# Reading a charged helix: antibody mutations against TorD

Two arginines sit side by side on a helix of this target, with a lysine one turn further along. Together they make a strongly basic patch. A glutamate lies on the same helix, and a small oily surface lies nearby. The target is the cytoplasmic chaperone TorD from Enterobacterales, and the binder is an antibody Fv, made of a VH and a VL chain. All structures and binding changes described here were computed, not measured.

Target sequence: MGKPMTTELSALKEAIALAGSQSELARRISKLTCTNVKQQQVWNWVNRSQKTPSKHVIAIESVTGVSRSKLRPDLYPS

Starting design: VH: EVQLAESGGGLVQPGGSLRLSCAASGFTFSRYDMHWVRQVTGNGLEWVSTITDTGSAYYSDSVKGRFTVSRENAKNALFLQINGLRAGDTAVYYCAREQLLAYSSLDLWGRGTLVTVSS VL: DIQMTQSPSSLSASLGDRVTITCRASQTVYTGLNWYQQKPGKAPKLLIYGASKLQIGVPSRFSGSGSGTDFTLTISSLQPEDFATYYCQQRGIGFKSTFGQGTRLEIK

Structure prediction before any mutation:
């Protein structure tokens, strides 16, 4: 009994692993975008939204190499 | 002028220690994650250590427990304490700056400092 | 750890040649692949980041391509200053980065 894992969620989890942790992803996004992203927000993306928020897709691609079209195929079709 | 300059290399006996320094100038040092990368003469590059802008430190498995990276942002300085040196640690040691926007790429390198562990 | 394998280990080429160097990752690194040039006695220099993005100040004869596990650096018309060793680098999981073993490009 688990929720089905979408391709969007799988891509977000890989981005987190590439950054090293949710906290590390949050730090790198915050530094890149001059915002204050916190670990709890990344946790919410994984556990509540189950997708990358649209405003951070490009930053996450830049930090991790996981493409925008994998993170949000609805916004960046390939 | 934007540059990095390493110092502190030299000849050391096995089991010995050195403290490597890297002086940064021409950019806001405190904003950047910094790296140590080494190169055995005639061979490839090996990542050694990273220290984040907030001071979190990471090490390759080959140096973990023997090397300590640190930074003093007020002095624009990066350091690597290298202990328990072995023949395999003989290399040129580079400090390098991680580009803010670009895939953890290393866009600025020093000239390197040579560490030689005599046998 | 992600292993990076470059091919070839060395090659000889003439001025004006089109040169292709490949880098293969043991698992996907998406577009998290950088290329460096190193001349003897000098520090490495960043050429390409994010698989295909040209670093400022690097001549347009250099280009990069690929994603996932297979990546290519191309020099479209070899110049005298391009004889060097070339390294790929993957962004590691977290901060565990690895470099390819290098490709030495020599005058024929």
């Amino acid at each position: 009994m688990g929720k089905p894992m979408t391709t969007e969620l799988s891509a977000l989890k890989e981005a987190i692993a590439l950054a090293g942790s949710q906290s590390e992803l949050a730090r790198r996004i915050s530094k890149l975008t001059c915002t204050n992203v916190k670990q709890q927000q990344v946790w919410n993306w994984v556990n509540r939204s189950q997708k990358t928020p649209s405003k951070h897709v490009i930053a996450i691609e830049s930090v991790t190499g996981v493409s925008r079209s994998k993170l949000r195929p609805d916004l960046y079709p390939s | 002028e934007v540059q990095l300059a390493e110092s502190g290399g030299g000849l050391v006996q096995p089991g010995g220690s050195l403290r490597l320094s890297c002086a940064a100038s021409g950019f806001t040092f405190s904003r950047y994650d910094m790296h140590w990368v080494r190169q055995v003469t005639g061979n490839g590059l090996e990542w050694v250590s990273t220290i984040t802008d907030t001071g979190s430190a990471y090490y390759s498995d080959s140096v973990k427990g023997r090397f300590t990276v640190s930074r003093e942002n007020a002095k624009n300085a990066l350091f690597l304490q290298i202990n328990g040196l072995r023949a395999g640690d003989t290399a040129v040691y580079y400090c390098a700056r991680e580009q803010l926007l670009a895939y953890s790429s290393l866009d600025l390198w020093g000239r390197g400092t040579l560490v030689t562990v005599s046998s | 750890d992600i292993q990076m394998t470059q091919s070839p280990s060395s090659l000889s080429a003439s001025l004006g040649d089109r040169v292709t160097i490949t880098c293969r990752a043991s698992q996907t690194v998406y577009t998290g692949l950088n290329w460096y040039q190193q001349k003897p006695g000098k520090a490495p220099k960043l050429l390409i980041y994010g698989a295909s993005k040209l670093q400022i100040g690097v001549p347009s004869r250099f280009s990069g391509s690929g994603s996932g596990t297979d990546f290519t650096l191309t020099i479209s018309s070899l110049q005298p200053e391009d004889f060097a060793t070339y390294y790929c680098q993957q962004r590691g999981i977290g901060f565990k980065s690895t470099f390819g073993q290098g490709t030495r490009l020599e005058i024929k």

Binder residues are numbered sequentially along each chain. In the starting design, VH Asp33, Asp53 and Glu98 formed salt bridges within the target's basic patch of Arg27, Arg28 and Lys31. VL Tyr30 and Ile93 lay against the target's Leu18. This design was the first current lead.

## Lysine for VH Arg31, serine for VL Lys96

The first candidate put lysine in place of VH Arg31 (CDR-H1) and serine in place of VL Lys96 (CDR-L3). It was predicted to impair binding severely, so the current lead stayed. Arg31 had made only slight contact with the target's Lys31, and Lys96 had no lasting contact. The model gave no reliable placement for the new residues, so the contacts do not explain so large a loss.

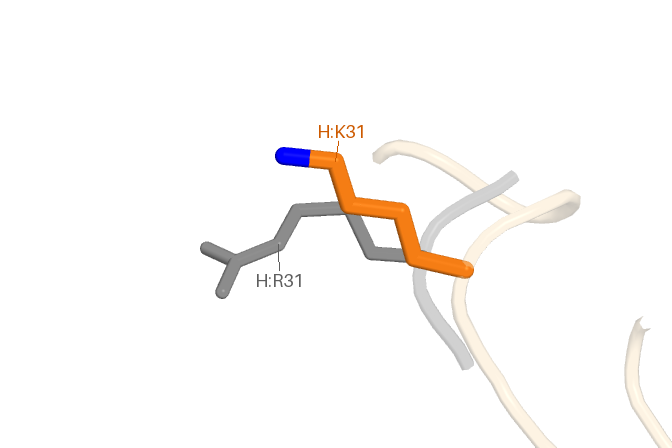
Close-up of lysine in place of VH Arg31, with the old side chain gray and the new one orange; no target residue (blue) is close enough to be drawn. These views use one predicted model apiece and draw its polar contacts as dashes; the text goes by what most predictions agree on, which may be fewer bonds.

## Arginine for VH Tyr58, aspartate for VH Leu100, histidine for VH Tyr103, isoleucine for VL Gly94

This candidate carried four mutations: arginine in place of VH Tyr58 (CDR-H2), aspartate in place of VH Leu100 and histidine in place of VH Tyr103 (both CDR-H3), and isoleucine in place of VL Gly94 (CDR-L3). Predicted binding was far weaker, and the current lead stayed. Leu100 had packed on the target's Lys31 and Tyr103 on its Gly65, while Gly94 had paired backbone to backbone with Leu18. Tyr58 had only grazed Glu24. With no dependable pose for the variant, the loss cannot be assigned to any one mutation.

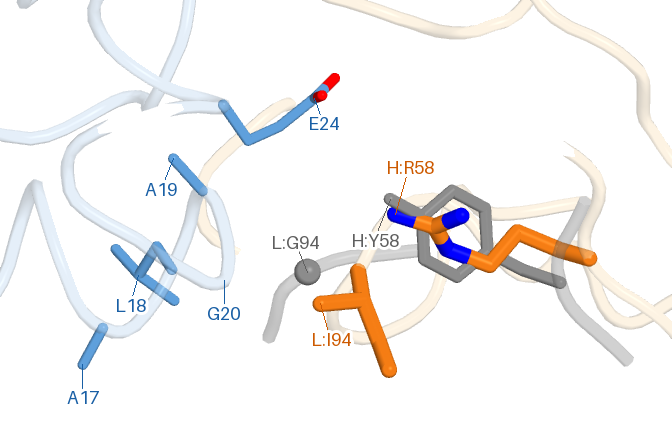
Close-up of isoleucine in place of VL Gly94 and arginine in place of VH Tyr58, near the target's Leu18, Gly20 and Glu24.

## Histidine for VL Arg91

Here histidine stood in place of VL Arg91 in CDR-L3. The mutation was predicted to impair binding, and the current lead stayed. Arg91 had sat close to the target's Arg28, a repulsive pairing of like charges, so its removal might have been expected to help. The variant's pose was too uncertain to show why it did not.

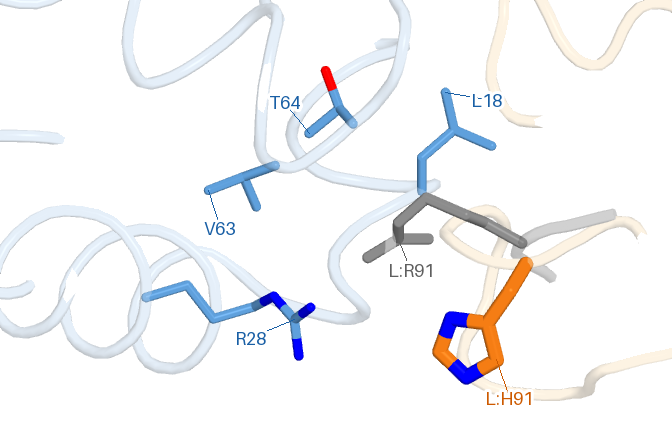
Close-up of histidine in place of VL Arg91, laid onto the earlier design's pose, near the target's Leu18 and Arg28.

## Isoleucine for VL Tyr30

Isoleucine replaced VL Tyr30 in CDR-L1. Predicted binding was weaker, and the current lead was kept. Tyr30 had hydrogen-bonded to the target's Glu14 and packed on both Glu14 and Leu18. Isoleucine is oily but has no hydroxyl or aromatic ring, which may be why it was a poor substitute, though its own contacts could not be modelled with confidence.

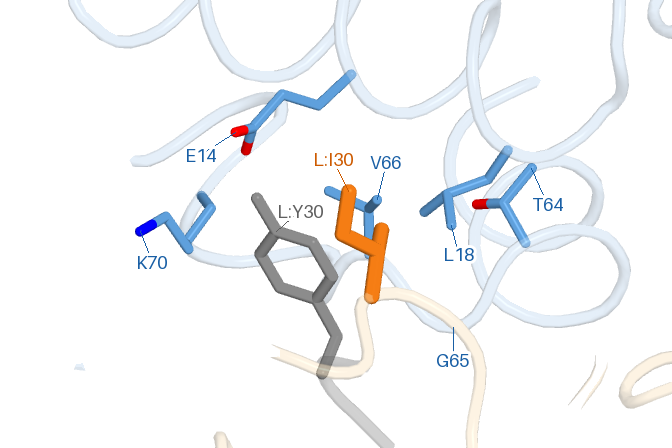
Close-up of isoleucine in place of VL Tyr30, laid onto the earlier design's pose, near the target's Glu14 and Leu18.

## Glycine for VH Leu100, glutamate for VL Phe95

This candidate combined glycine in place of VH Leu100 (CDR-H3) with glutamate in place of VL Phe95 (CDR-L3). It was predicted to improve binding and became the current lead. Leu100 had packed on the target's Lys31, and Gly100 made no lasting contact. Phe95 had packed on Glu24, whereas Glu95 hydrogen-bonded to Ser21 and packed on it. The new polar contact may have helped, but the two mutations were not separated.

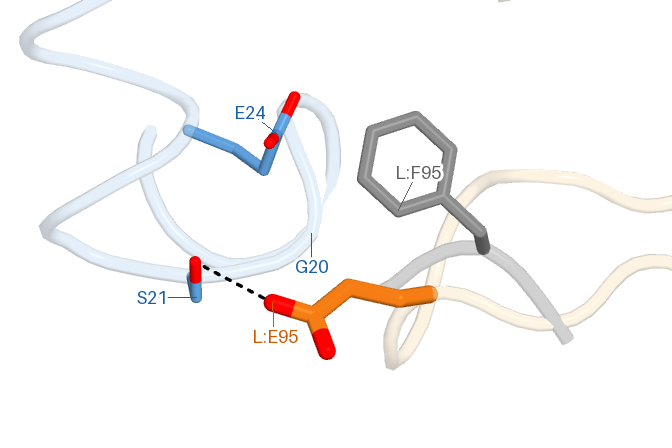
Close-up of glutamate in place of VL Phe95, with the old binder laid onto the new pose, near the target's Gly20, Ser21 and Glu24.

## Aspartate for VH Leu101

Aspartate took the place of VH Leu101 in CDR-H3. Predicted binding was far weaker, and the current lead stayed. Leu101 had packed on the target's Leu32 and Val63, and its backbone had hydrogen-bonded to Arg28. A short, negatively charged side chain probably suited those oily neighbors badly, although the variant had no trustworthy pose.

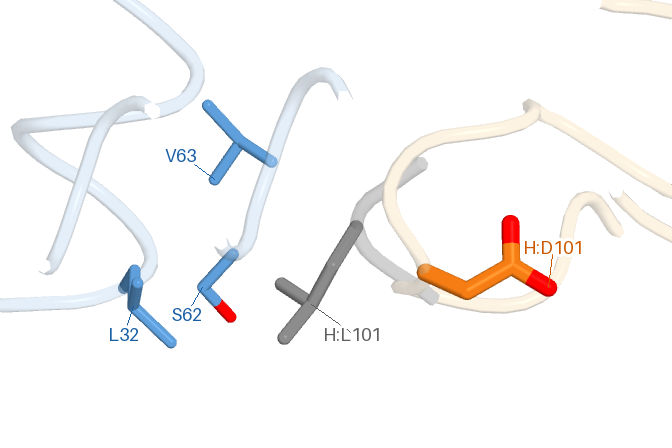
Close-up of aspartate in place of VH Leu101, near the target's Leu32, Ser62 and Val63.

## Glutamate for VH Asp53, arginine for VH Tyr103

The next candidate had glutamate in place of VH Asp53 (CDR-H2) and arginine in place of VH Tyr103 (CDR-H3). It was predicted to impair binding, so the current lead held. Asp53 had formed salt bridges with the target's Arg27 and Lys31. Glu53 kept only the one to Arg27, though it still packed on Lys31. Tyr103 had packed on Gly65, while Arg103 merely brushed Arg28, whose charge it shares. Either change could have contributed.

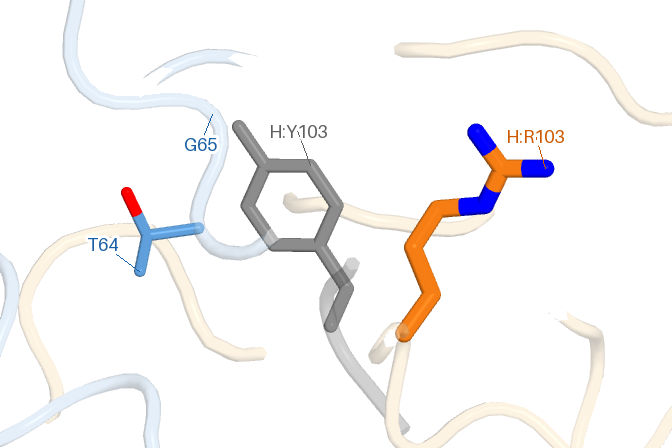
Close-up of arginine in place of VH Tyr103, near the target's Thr64 and Gly65.

## Arginine for VH Tyr58

Arginine in place of VH Tyr58 (CDR-H2) was now tried by itself. Predicted binding was stronger, and the candidate became the current lead. Tyr58 had hydrogen-bonded to the target's Glu24, and Arg58 formed a salt bridge with it. Opposite charges offer a likely reason for the gain. The same mutation had appeared in the earlier four-mutation candidate, whose loss therefore need not be blamed on it.

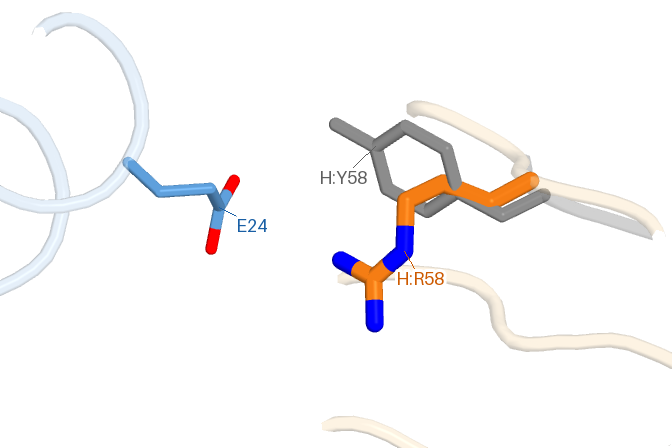
Close-up of arginine in place of VH Tyr58, near the target's Glu24.

## Phenylalanine for VH Thr52

Phenylalanine replaced VH Thr52 in CDR-H2. The mutation was predicted to impair binding, and the current lead stayed. Thr52 had packed on the target's Arg27. Phe52 packed on both Arg27 and Glu24, and VL Gly94 gained a backbone pairing with Gly20. The contacts thus grew while predicted binding fell, and they do not explain the result.

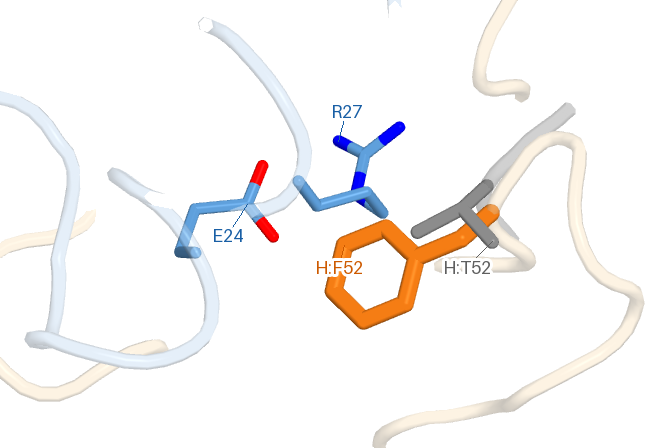
Close-up of phenylalanine in place of VH Thr52, near the target's Glu24 and Arg27.

## Lysine for VH Arg31, isoleucine for VH Gln99, glycine for VL Tyr30, phenylalanine for VL Glu95

Four mutations came together: lysine in place of VH Arg31, isoleucine in place of VH Gln99 (CDR-H3), glycine in place of VL Tyr30 and phenylalanine in place of VL Glu95. Predicted binding was far weaker, and the current lead stayed. The binder shifted on the target. Tyr30's packing on the target's Glu14, Ala17 and Leu18 disappeared, as did Glu95's hydrogen bond to Ser21. Arg31 lost its backbone hydrogen bond to the target's Lys31, while position 99 had no lasting contact before or after. With so much lost at once, no single mutation can be held responsible.

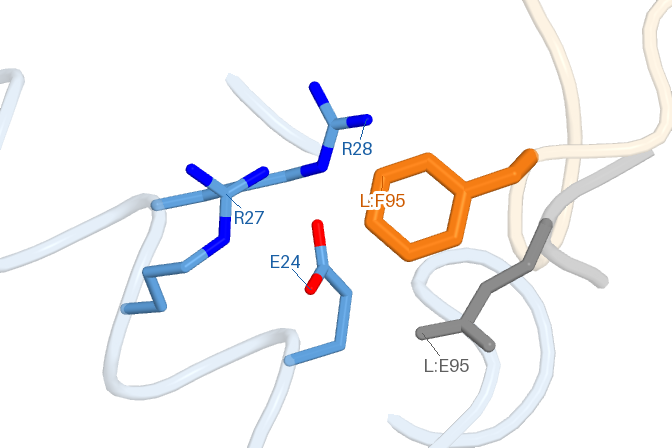
Close-up of phenylalanine in place of VL Glu95, with the old binder laid onto the new pose, near the target's Glu24, Arg27 and Arg28.

## Glutamate for VL Tyr30, asparagine for VL Ile93, phenylalanine for VL Gly94, tyrosine for VL Glu95

All four mutations here were in VL: glutamate in place of Tyr30, asparagine in place of Ile93, phenylalanine in place of Gly94 and tyrosine in place of Glu95. The candidate was predicted to impair binding severely, and the current lead stayed. Again the pose moved. Glu30 gained a salt bridge with the target's Lys70 but sat near Glu14, which carries the same charge. Ile93's packing on Ala17 and Leu18 dwindled, and Tyr95 held no lasting contact. Phe94 packed on Ala19, Glu24 and Arg28, but the new contacts did not make up for the losses in the prediction.

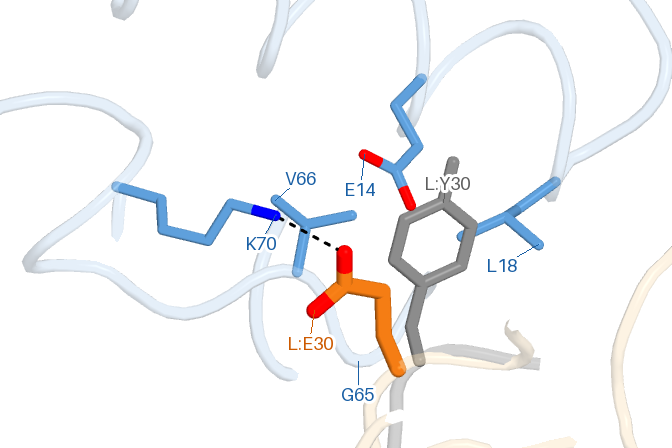
Close-up of glutamate in place of VL Tyr30, with the old binder laid onto the new pose, near the target's Glu14, Leu18 and Lys70.

## Aspartate for VH Thr54, arginine for VH Leu101, alanine for VH Ser105, histidine for VL Arg91

This candidate placed aspartate for VH Thr54 (CDR-H2), arginine for VH Leu101, alanine for VH Ser105 (both CDR-H3) and histidine for VL Arg91. It was predicted to improve binding and became the current lead. Asp54 lightly touched the target's Arg27, and Arg101 touched Ser62. Position 105 made no lasting contact in either form. His91 gave up a hydrogen bond to Leu18's backbone but also removed the like charge near Arg28. Easing that repulsion may have helped, yet histidine alone had weakened predicted binding in the starting design, so its effect may depend on its surroundings.

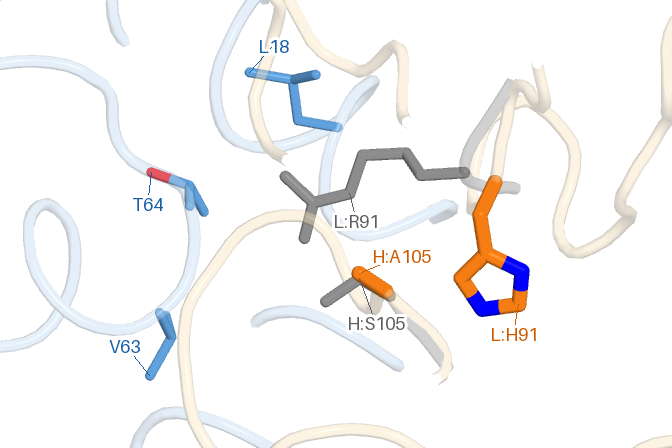
Close-up of histidine in place of VL Arg91 and alanine in place of VH Ser105, near the target's Leu18, Val63 and Thr64.

## Tryptophan for VH Glu98

Tryptophan stood in place of VH Glu98 in CDR-H3. Predicted binding was far weaker, and the current lead stayed. Glu98 had formed a salt bridge with the target's Arg28, while Trp98 only packed on it. VH Asp33 lost its own salt bridge with Arg28 as well. The likely reason is that a neutral ring cannot replace a negative charge beside an arginine.

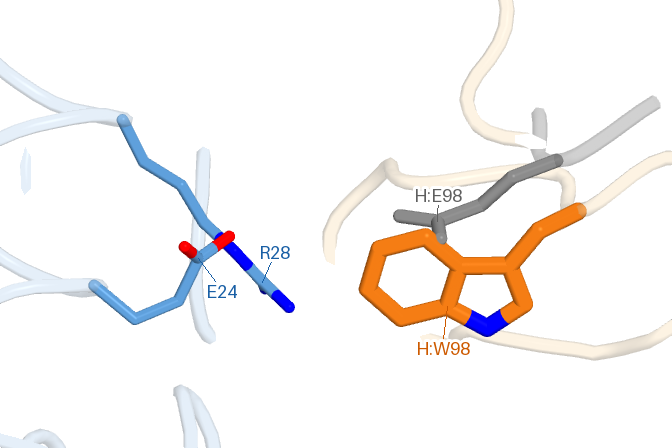
Close-up of tryptophan in place of VH Glu98, near the target's Glu24 and Arg28.

## Glycine for VH Ala102

Glycine replaced VH Ala102 in CDR-H3. It was predicted to impair binding severely, leaving the current lead in place. Ala102 had paired backbone to backbone with the target's Ser62 and packed on Thr64. Gly102 kept only slight contact with Ser62 and Val63, and VH Asp33 lost its salt bridge with Arg28. VH Tyr103 gained packing on Thr64. Losing even a small side chain may have loosened this stretch.

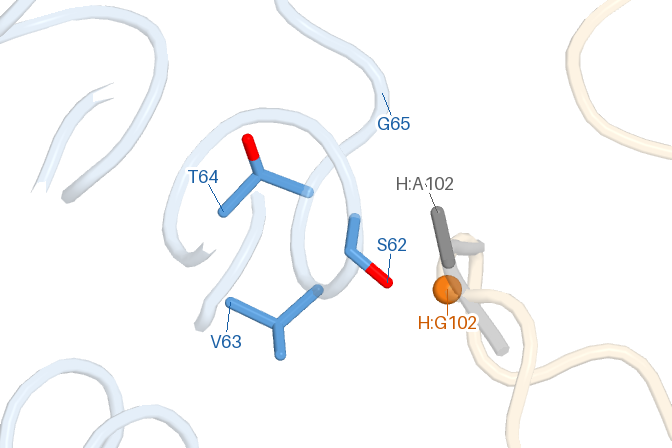
Close-up of glycine in place of VH Ala102, near the target's Ser62, Val63 and Thr64.

## Glycine for VL Tyr30, phenylalanine for VL Glu95

Two mutations from an earlier candidate returned as a pair: glycine in place of VL Tyr30 and phenylalanine in place of VL Glu95. Predicted binding was again far weaker, and the current lead stayed. Tyr30 had packed on the target's Glu14, Ala17 and Leu18, and Glu95 had hydrogen-bonded to Ser21. Glycine has no side chain and phenylalanine no polar group to keep such contacts, which may account for the loss, though the pose was unreliable and the pair was not split.

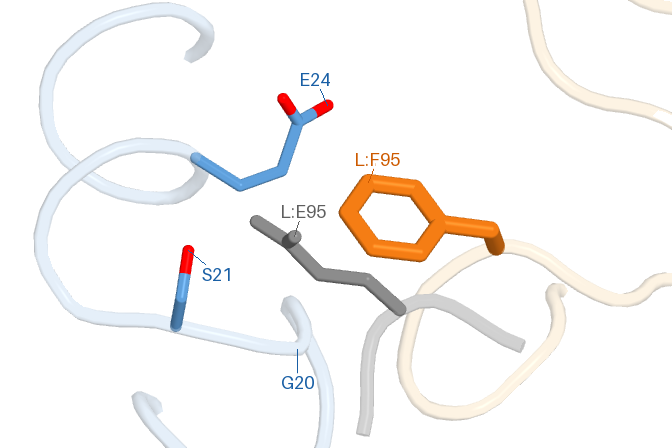
Close-up of phenylalanine in place of VL Glu95, near the target's Gly20, Ser21 and Glu24.

## Serine for VH Arg31, tryptophan for VH Thr52, leucine for VH Tyr103, alanine for VL Tyr30

The last candidate carried serine in place of VH Arg31, tryptophan in place of VH Thr52, leucine in place of VH Tyr103 and alanine in place of VL Tyr30. Predicted binding was far weaker, so the current lead was retained. Tyr103 had hydrogen-bonded to the backbone of the target's Gly65, which leucine's side chain cannot do. Tyr30's broad packing was also at stake. Without a dependable pose, the shares of the four mutations remain unknown.

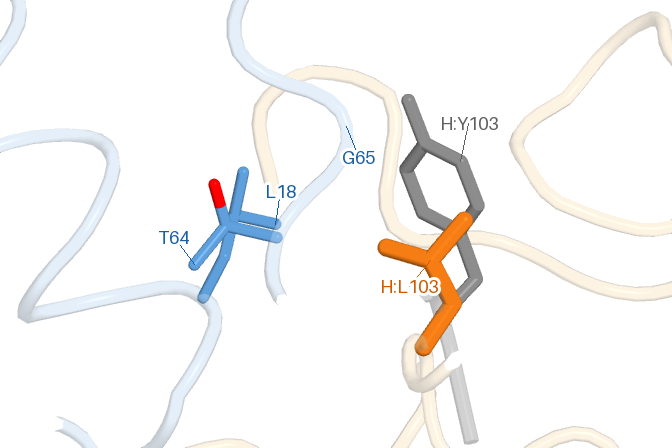
Close-up of leucine in place of VH Tyr103, laid onto the earlier design's pose, near the target's Leu18, Thr64 and Gly65.

## The final lead

The best design overall was the candidate with VH Asp54, Arg101 and Ala105 and VL His91, which also kept VH Arg58 and Gly100 and VL Glu95 from earlier leads. Its predicted binding was far stronger than that of the starting design.

Final design: VH: EVQLAESGGGLVQPGGSLRLSCAASGFTFSRYDMHWVRQVTGNGLEWVSTITDDGSARYSDSVKGRFTVSRENAKNALFLQINGLRAGDTAVYYCAREQGRAYSALDLWGRGTLVTVSS VL: DIQMTQSPSSLSASLGDRVTITCRASQTVYTGLNWYQQKPGKAPKLLIYGASKLQIGVPSRFSGSGSGTDFTLTISSLQPEDFATYYCQQHGIGEKSTFGQGTRLEIK

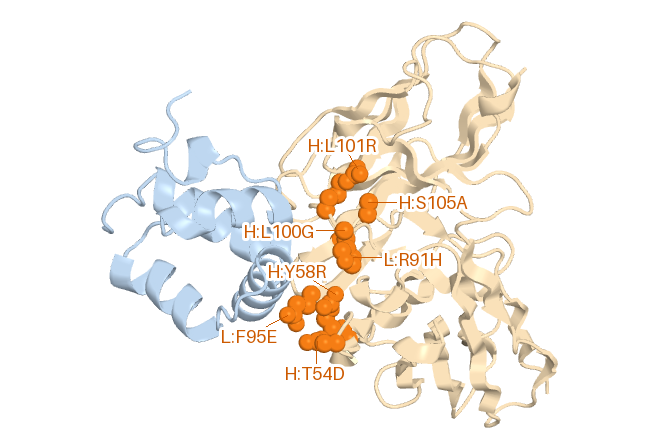
The whole final complex, with the target pale blue, the binder pale orange and the side chains that differ from the start shown as orange spheres.

## What this target wants from a binder

The predictions favor negative charge facing the target's Arg27, Arg28 and Lys31. VH Glu98 has the clearest support, since tryptophan alone cost a great deal there. VH Asp33 and Asp53 fit the same pattern, but Asp33 was never varied and Asp53 changed only alongside Tyr103. Near the target's Glu24, a positive side chain is favored at VH 58, where arginine helped when tested alone.

At VL 30, tyrosine is the predicted choice against Glu14, Ala17 and Leu18. Isoleucine alone weakened predicted binding, and glycine, alanine and glutamate appeared only in groups that did worse. VH Ala102 is best kept, as even glycine was costly. VH Tyr103 also looks worth keeping beside Gly65, though it was never tested alone. Glutamate at VL 95 suits Ser21, with the caution that it always changed in company.

The predictions advise against phenylalanine at VH 52, despite its added contacts, and against aspartate at VH 101, where arginine was tolerated within a group. Histidine at VL 91 should be judged in context, since it accompanied both a loss and a gain.